The target is the large ribosomal subunit protein uL29c from Eustigmatophyceae, or possibly one domain of it. Its site is a helical stretch and an adjoining loop, where hydrophobic side chains lie among charged and polar ones.

Target sequence: MSLPKYKDLKNYELAEIETQLVKAKKELLFLRIQKANFSRFSPHLMTHTRHQISQLLTRKRSLQTSSIRAK

Starting minibinder, 89 residues: MSLRERLERRAERGVLRLRRKYLPRFRRELPAVLRLSPDDFKAYFIALVEETYQRFLKIAARFPISDRTERAFEAIADAIAAEIRRAEQ

Predicted complex (target, then binder):
């Protein structure tokens, strides 16, 4: 038995992506509320968080539609 | 109407129930929230986001979430922000 199962590796990476997605989406909700309190609103942080979510979704779709490279 | 569309509407009703629960509670708490120190103000909203997002995840675990339903959930945050803006003016 030389390689871990593809299913286990895929599931681990998908779970990590879901954890990061939840974290980023919670941060975005907080930033939407913080926008009402202008004292420390950061448009750059909101843009960064949206970009992070987009990247995570792209990686999620890639993992769900492709096989891990077999060797 | 398809099964998926019926399930999506159930999710939407669940999110609207979250709005009806949390927005009036927030309005009652808002005068006290505005008197909090900056650190306690931040902690209050971190906890509120955590609680509401966990309830949204419970809906998402049971029902498919349409784009409209996700926007309705995000609109809760926007409504909270509008209440703060009105109270500060």
């Amino acid at each position: 038995m030389s390689l871990p199962k593809y299913k286990d590796l895929k599931n681990y990476e998908l779970a990590e992506i879901e954890t990061q997605l939840v974290k980023a989406k919670k941060e975005l909700l907080f930033l939407r509320i913080q926008k009402a309190n202008f004292s420390r609103f950061s448009p750059h942080l909101m843009t960064h968080t949206r970009h992070q979510i987009s990247q995570l979704l792209t990686r999620k779709r890639s993992l769900q539609t492709s096989s891990i490279r077999a060797k | 109407m398809s099964l998926r569309e019926r399930l999506e509407r159930r999710a939407e009703r669940g999110v609207l129930r979250l709005r009806r629960k949390y927005l009036p509670r927030f309005r009652r708490e808002l005068p006290a929230v505005l008197r909090l120190s900056p650190d306690d103000f931040k902690a209050y909203f971190i906890a509120l986001v955590e609680e509401t997002y966990q309830r949204f995840l419970k809906i998402a675990a049971r029902f498919p979430i349409s784009d409209r339903t996700e926007r309705a959930f995000e609109a809760i945050a926007d409504a909270i922000a509008a209440e703060i803006r009105r109270a500060e003016q």

The binder's second and third helices covered target V22, L29, F30 and I33, with salt bridges to target K25, K26 and R32. Each step was made from the best design so far, called the reference, and compared with it. Every structure here, and every gain, loss or tie, was computed rather than measured.

Step 1, A79E, left predicted binding about the same. Neither side chain at this helix 3 position made steady contact with the target, which probably explains why the added charge mattered so little. The start remained the reference.

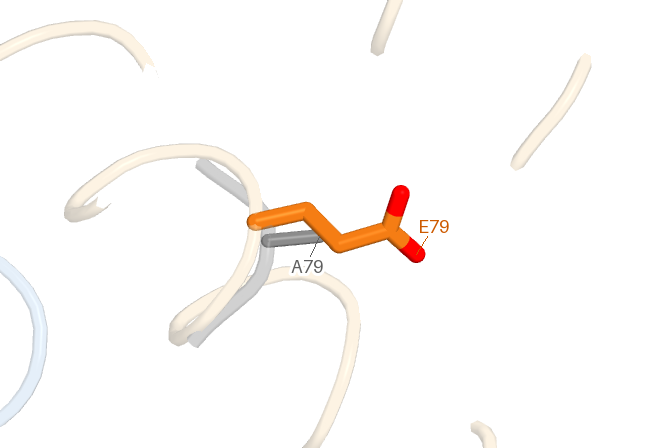
A79E, with no target residue near enough to draw; close-ups show the old side chain in gray, the new one in orange and target residues in blue. Throughout, dashed lines are the polar contacts of just the one model drawn; some don't hold up in repeat predictions, and the text doesn't count them.

Step 2 combined D78Q and I80Y on helix 3 and was predicted to bind more weakly. D78 had formed a salt bridge with target R32, and I80 had rested against target I33. The variant could not be placed reliably, so the lost charge and the bulky tyrosine are both only suspects.

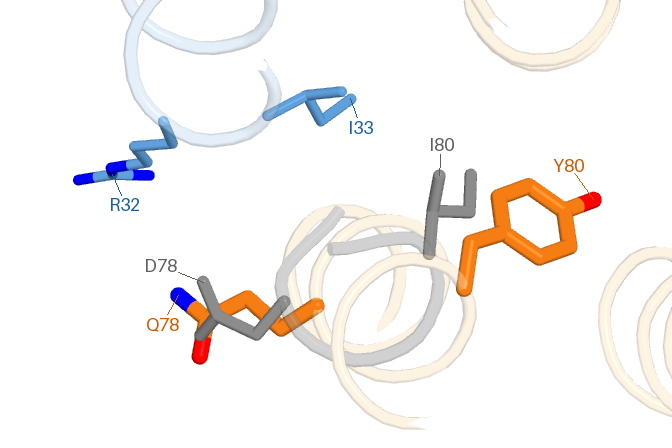
D78Q and I80Y with target R32 and I33.

In step 3, E88F made no appreciable difference to predicted binding. Glutamate at the end of helix 3 only grazed target A36, and phenylalanine did the same, apparently finding no surface to bury its ring against.

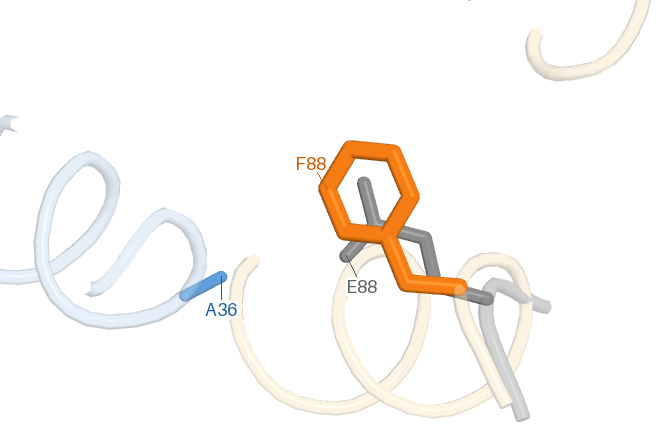
E88F with target A36.

Step 4 paired K42I with F45Q on helix 2, and predicted binding held level. I42 kept the lysine's contact with target F30 and reached target R40. Q45 still lay against target F30 and I33 and added a hydrogen bond to target Q34, while binder Y53 lost touch with target L29. Gains and losses may have cancelled, and neither change was kept.

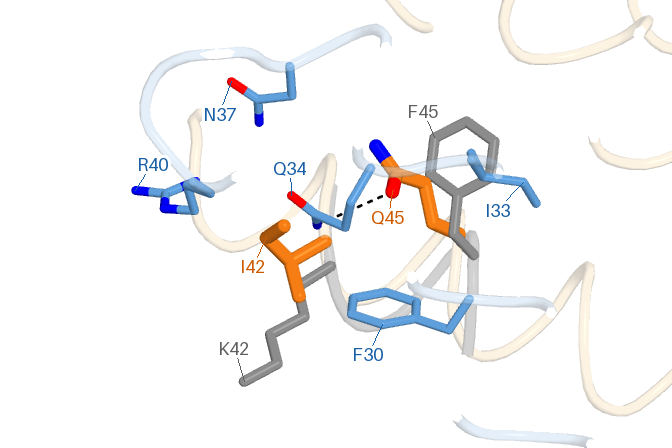
K42I and F45Q with target F30, I33, Q34, N37 and R40.

With F41Q in step 5, the design was predicted to bind more tightly and became the reference. The helix 2 phenylalanine had only brushed target N37, the glutamine had no steady partner, and binder A77 lost its contact with target I33. These contacts do not explain the gain, though a polar side chain may suit this rim better than an aromatic ring.

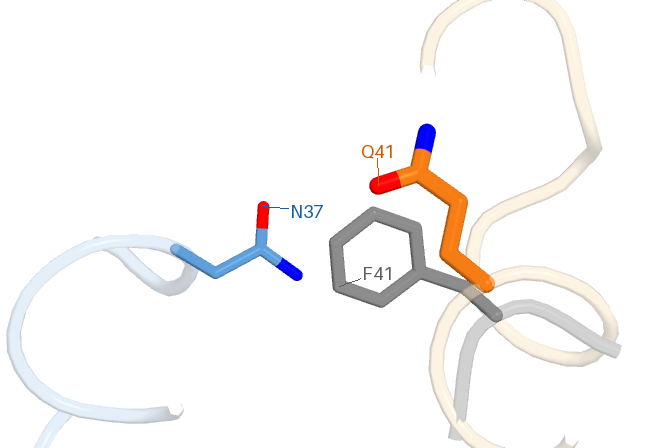
F41Q with target N37.

Step 6 introduced I46R, which tightened predicted binding and was carried forward. Isoleucine on helix 2 had leaned on target F30. Arginine preserved that contact and added a salt bridge to target E27. The likely advantage is that its long hydrocarbon stem can cover a ring while its charged tip reaches a neighbouring acid.

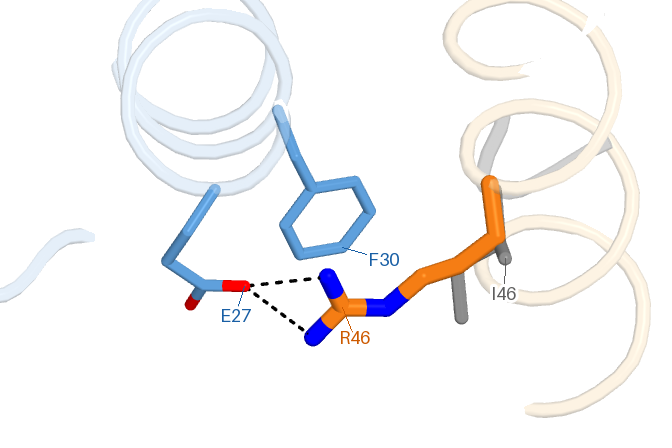
I46R with target E27 and F30.

The D78W variant of step 7 was predicted to bind about as well as the reference and was not adopted. Tryptophan traded the salt bridge to target R32 for packing against the same arginine, while binder Q41 and I84 picked up contacts with target N37. That salt bridge therefore seemed replaceable, at least when other contacts took its place.

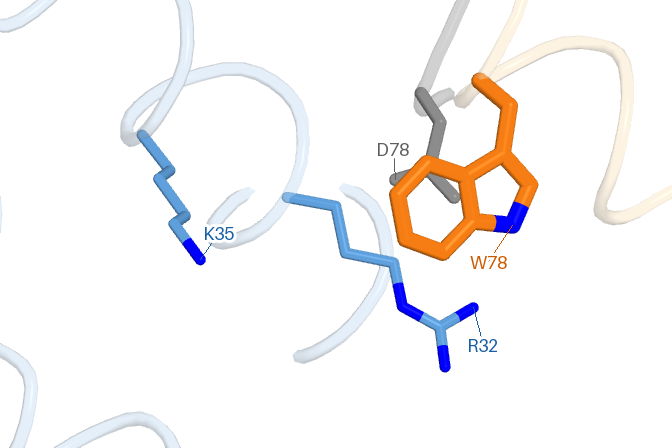
D78W with target R32 and K35.

Step 8, Y53L with I84T, was predicted to bind far more weakly. Y53 on helix 2 had spanned target V22, K25, K26 and L29, and I84 on helix 3 had covered target A36. No dependable arrangement emerged for the variant. Both smaller side chains could have cost packing, but this pair cannot apportion the loss.

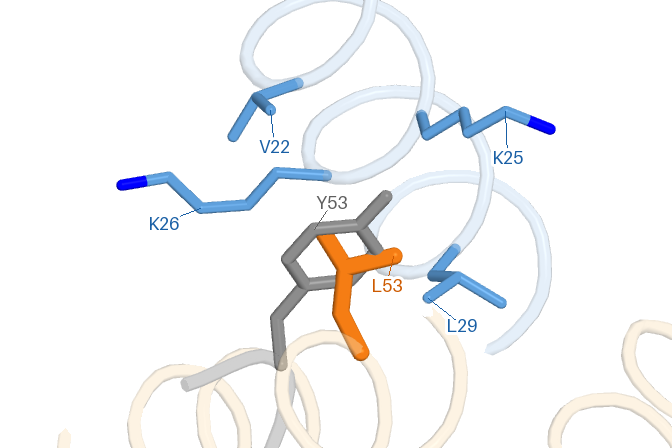
Y53L with target V22, K25, K26 and L29.

R46M and E50W, tried together in step 9, weakened predicted binding greatly. These helix 2 changes removed the charges that had paired with target E27 and K26, respectively, and the modelled complex became uncertain. Losing both salt bridges is a plausible cause, as is difficulty accommodating the tryptophan.

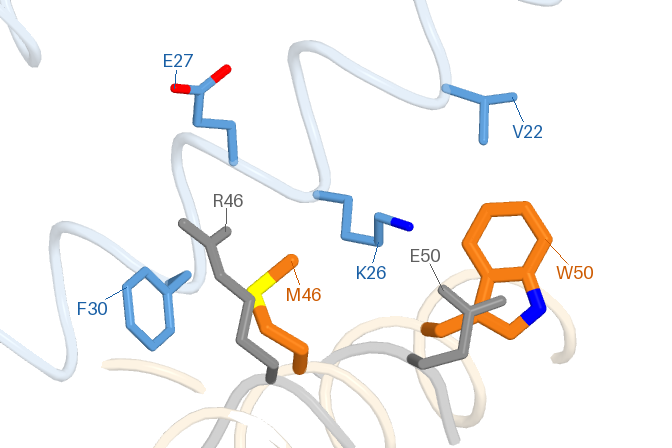
R46M and E50W with target V22, K26, E27 and F30.

Step 10 put V49W and L57W on helix 2, and the result was predicted to bind much more weakly. V49 had nestled among target K26, L29 and F30. W49 instead lay against target L29, F30 and I33 and hydrogen bonded to the backbone of target K26, while W57 made fuller contact with target V22 than leucine had. New contacts formed at target N37, but binder K42 and F45 came off target F30, and binder Y53 came off target K25. The large rings may have shifted the helix out of its close fit.

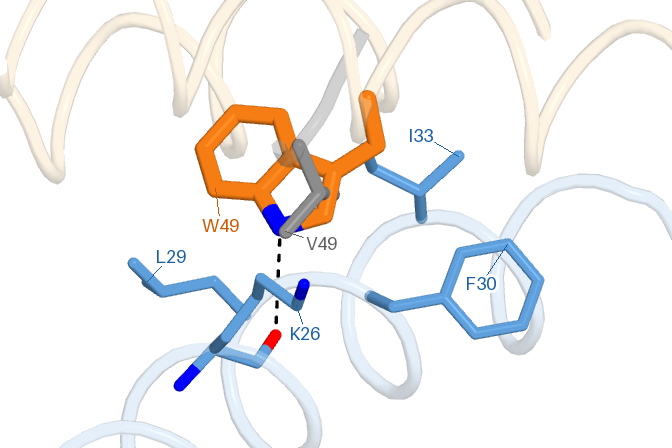
V49W with target K26, L29, F30 and I33.

Predicted binding was essentially unchanged by R85K in step 11. Both long, positive side chains reached from helix 3 to target A36, so the swap preserved both charge and contact. The reference kept its arginine.

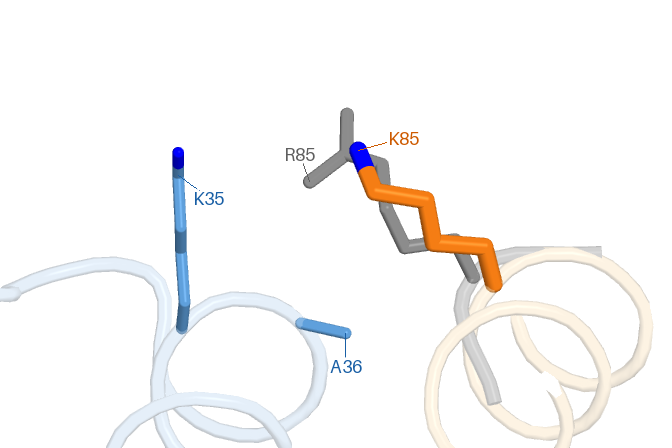
R85K with target K35 and A36.

Step 12, A81S, was also neutral for predicted binding and was set aside. Serine on helix 3 retained alanine's packing against target I33 and added hydrogen bonding to the target backbone at R32, I33 and A36. A hydroxyl must give up water to make such bonds, which may be why they brought no net benefit.

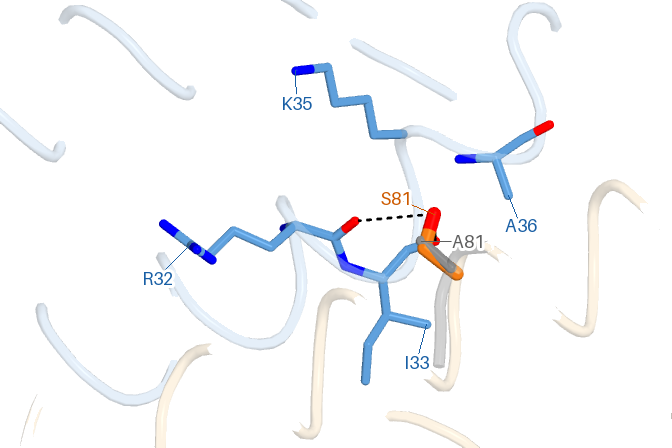
A81S with target R32, I33, K35 and A36.

In step 13, K42G was predicted to bind about as tightly as the reference, which stayed in place. Lysine had lain against target F30, whereas glycine hardly reached it. That contact appeared dispensable, perhaps because binder F45, R46 and V49 also covered the ring.

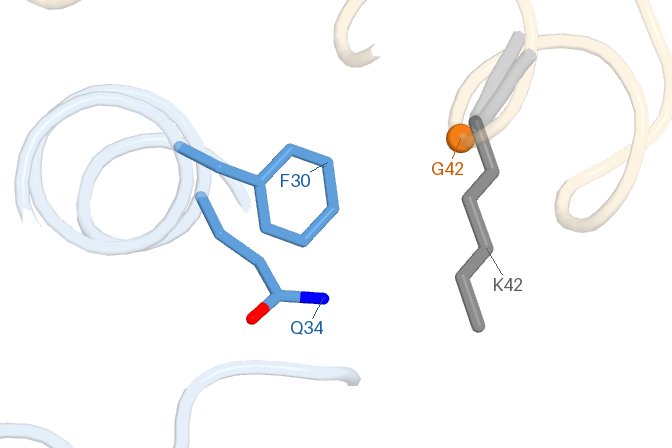
K42G with target F30 and Q34.

Step 14 tested Y53R, and predicted binding fell sharply. Tyrosine had packed across target V22, K25, K26 and L29, but the arginine variant had no trustworthy placement. Removing the ring and bringing a positive charge near the target's lysines could both have contributed.

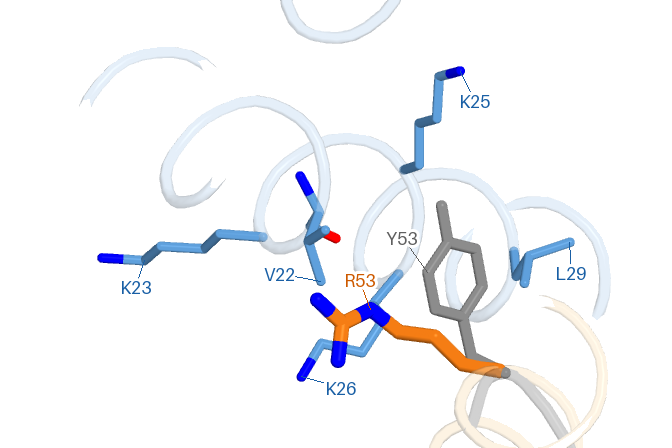
Y53R laid onto the earlier design's pose, with target V22, K23, K25, K26 and L29.

Y53F, in step 15, was predicted to bind more weakly, though by less than Y53R. Phenylalanine touched the same target residues as tyrosine, and binder Q41 gained a hydrogen bond to target N37, so the contacts do not account for the loss. The comparison suggests that both the ring and its hydroxyl mattered, and Y53 stayed.

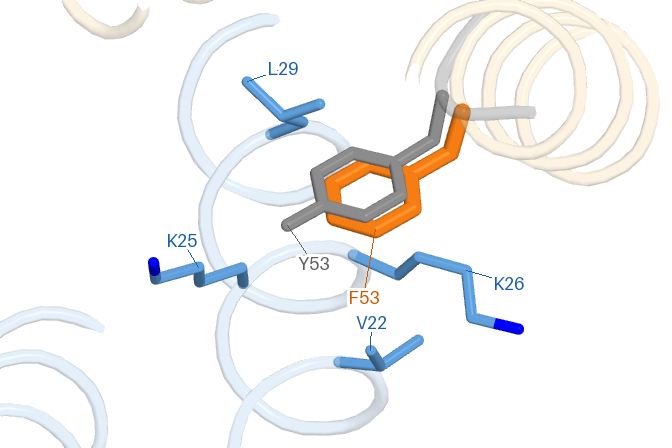
Y53F with target V22, K25, K26 and L29.

Step 16 combined P38E and E88K, was predicted to bind more tightly, and became the reference. On helix 2, binder P38 had touched target R40, while E38 lay against the target's loop residue F38. Where E88 had skimmed target A36, K88 packed against target N37 and hydrogen bonded to its side chain and backbone. Binder Q41 and I84 also engaged target N37, and binder K42 reached target F38. Fuller coverage of this end of the site probably helped, although neither change was tested alone.

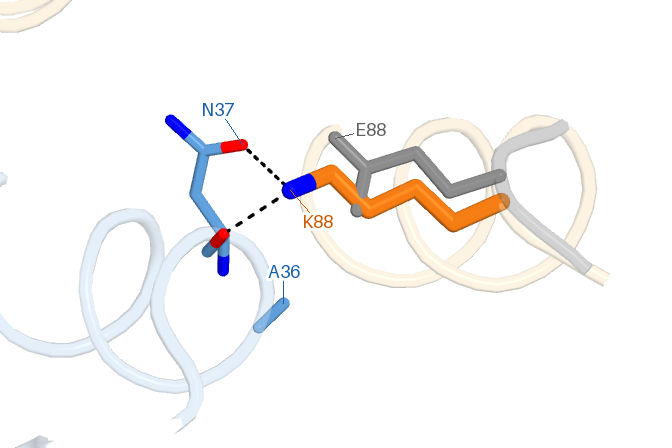
E88K with target A36 and N37.

Reversing a charge with E38K in step 17 left predicted binding where it was, and E38 was retained. Lysine rested on target F38 just as glutamate had, suggesting that the sign of the charge mattered little there.

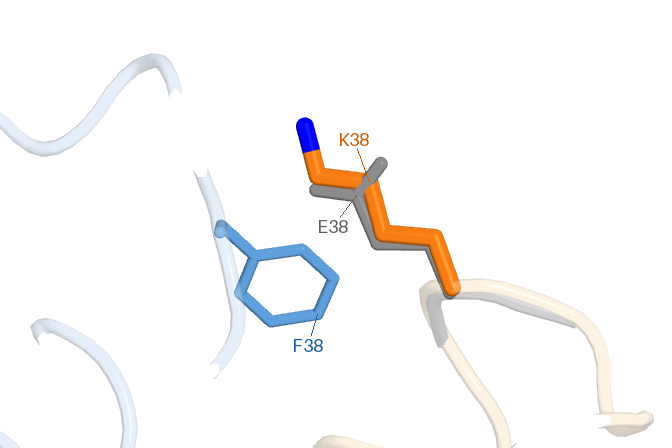
Binder E38K with target F38.

Step 18 tried F45W, which was predicted to bind more weakly. Tryptophan kept phenylalanine's contacts with target F30 and I33. On helix 3, binder A77 lost target L29 and gained target R32, which also formed a salt bridge with binder E74. The larger ring may have disturbed how the helices sat together on the target.

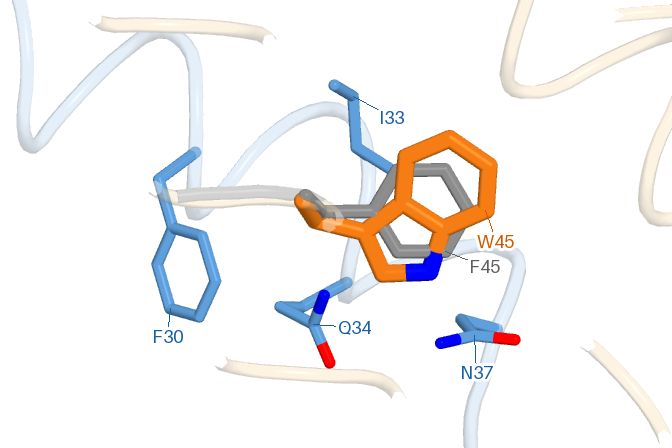
F45W with target F30, I33, Q34 and N37.

With F45L in step 19, predicted binding was again weaker than the reference. Leucine still contacted target F30 and I33 and reached target F38, but binder I84 lost target A36. Phenylalanine seemed to fit better than either tryptophan or leucine. An aromatic ring was not shown to be essential, however, since glutamine had been tolerated alongside K42I in the starting design.

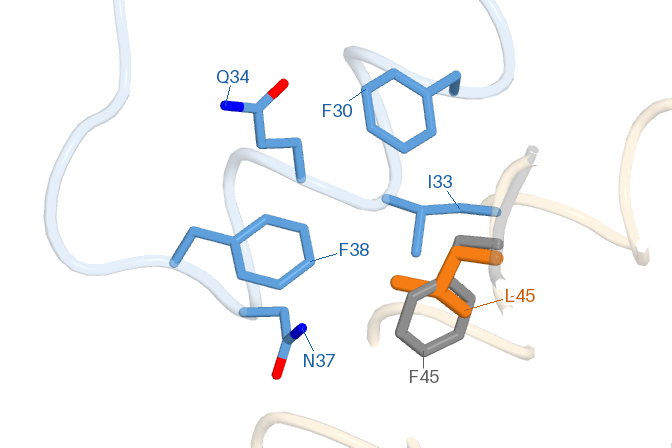
F45L with target F30, I33, Q34, N37 and F38.

The best design overall was the reference from step 16, carrying P38E, F41Q, I46R and E88K. It was predicted to bind far more tightly than the start, and its interface was modelled with confidence.

Final sequence: MSLRERLERRAERGVLRLRRKYLPRFRRELPAVLRLSEDDQKAYFRALVEETYQRFLKIAARFPISDRTERAFEAIADAIAAEIRRAKQ

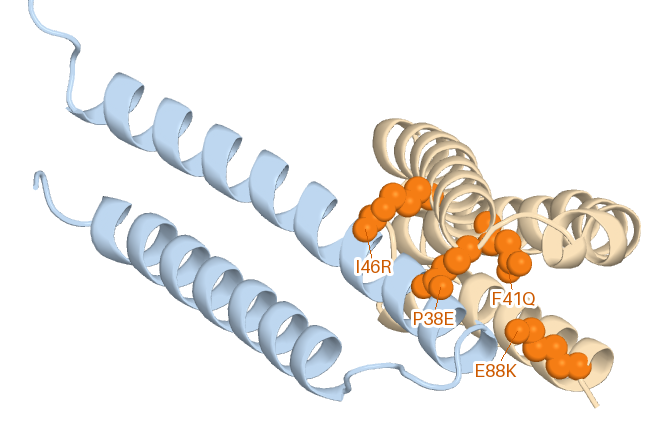
The whole final complex, with the target in pale blue, the binder in pale orange and side chains that differ from the start as orange spheres.

For this target, the predictions favor a closely fitted hydrophobic centre. On the binder, that means phenylalanine at 45 against target F30 and I33, a compact residue such as valine at 49, and tyrosine at 53 across target V22, K25, K26 and L29. Binder F73, A77, I80 and I84 complete that surface from helix 3, though none was tested alone.

Around the centre, they favor arginine at binder 46 to pair with target E27. The best design also kept binder E50 and E70 opposite target K26 and K25. Toward the loop, they favor glutamine at binder 41, and lysine at 88 facing target N37 together with glutamate or lysine at binder 38. Binder positions 42, 78, 79, 81 and 85 tolerated the single changes tried.

The predictions argue against replacing binder Y53, putting leucine or tryptophan at 45, installing tryptophans at both 49 and 57, combining D78Q with I80Y, or exchanging the charges at both 46 and 50 for hydrophobic groups. Extra bulk or extra hydrogen bonds did not by themselves ensure tighter predicted binding.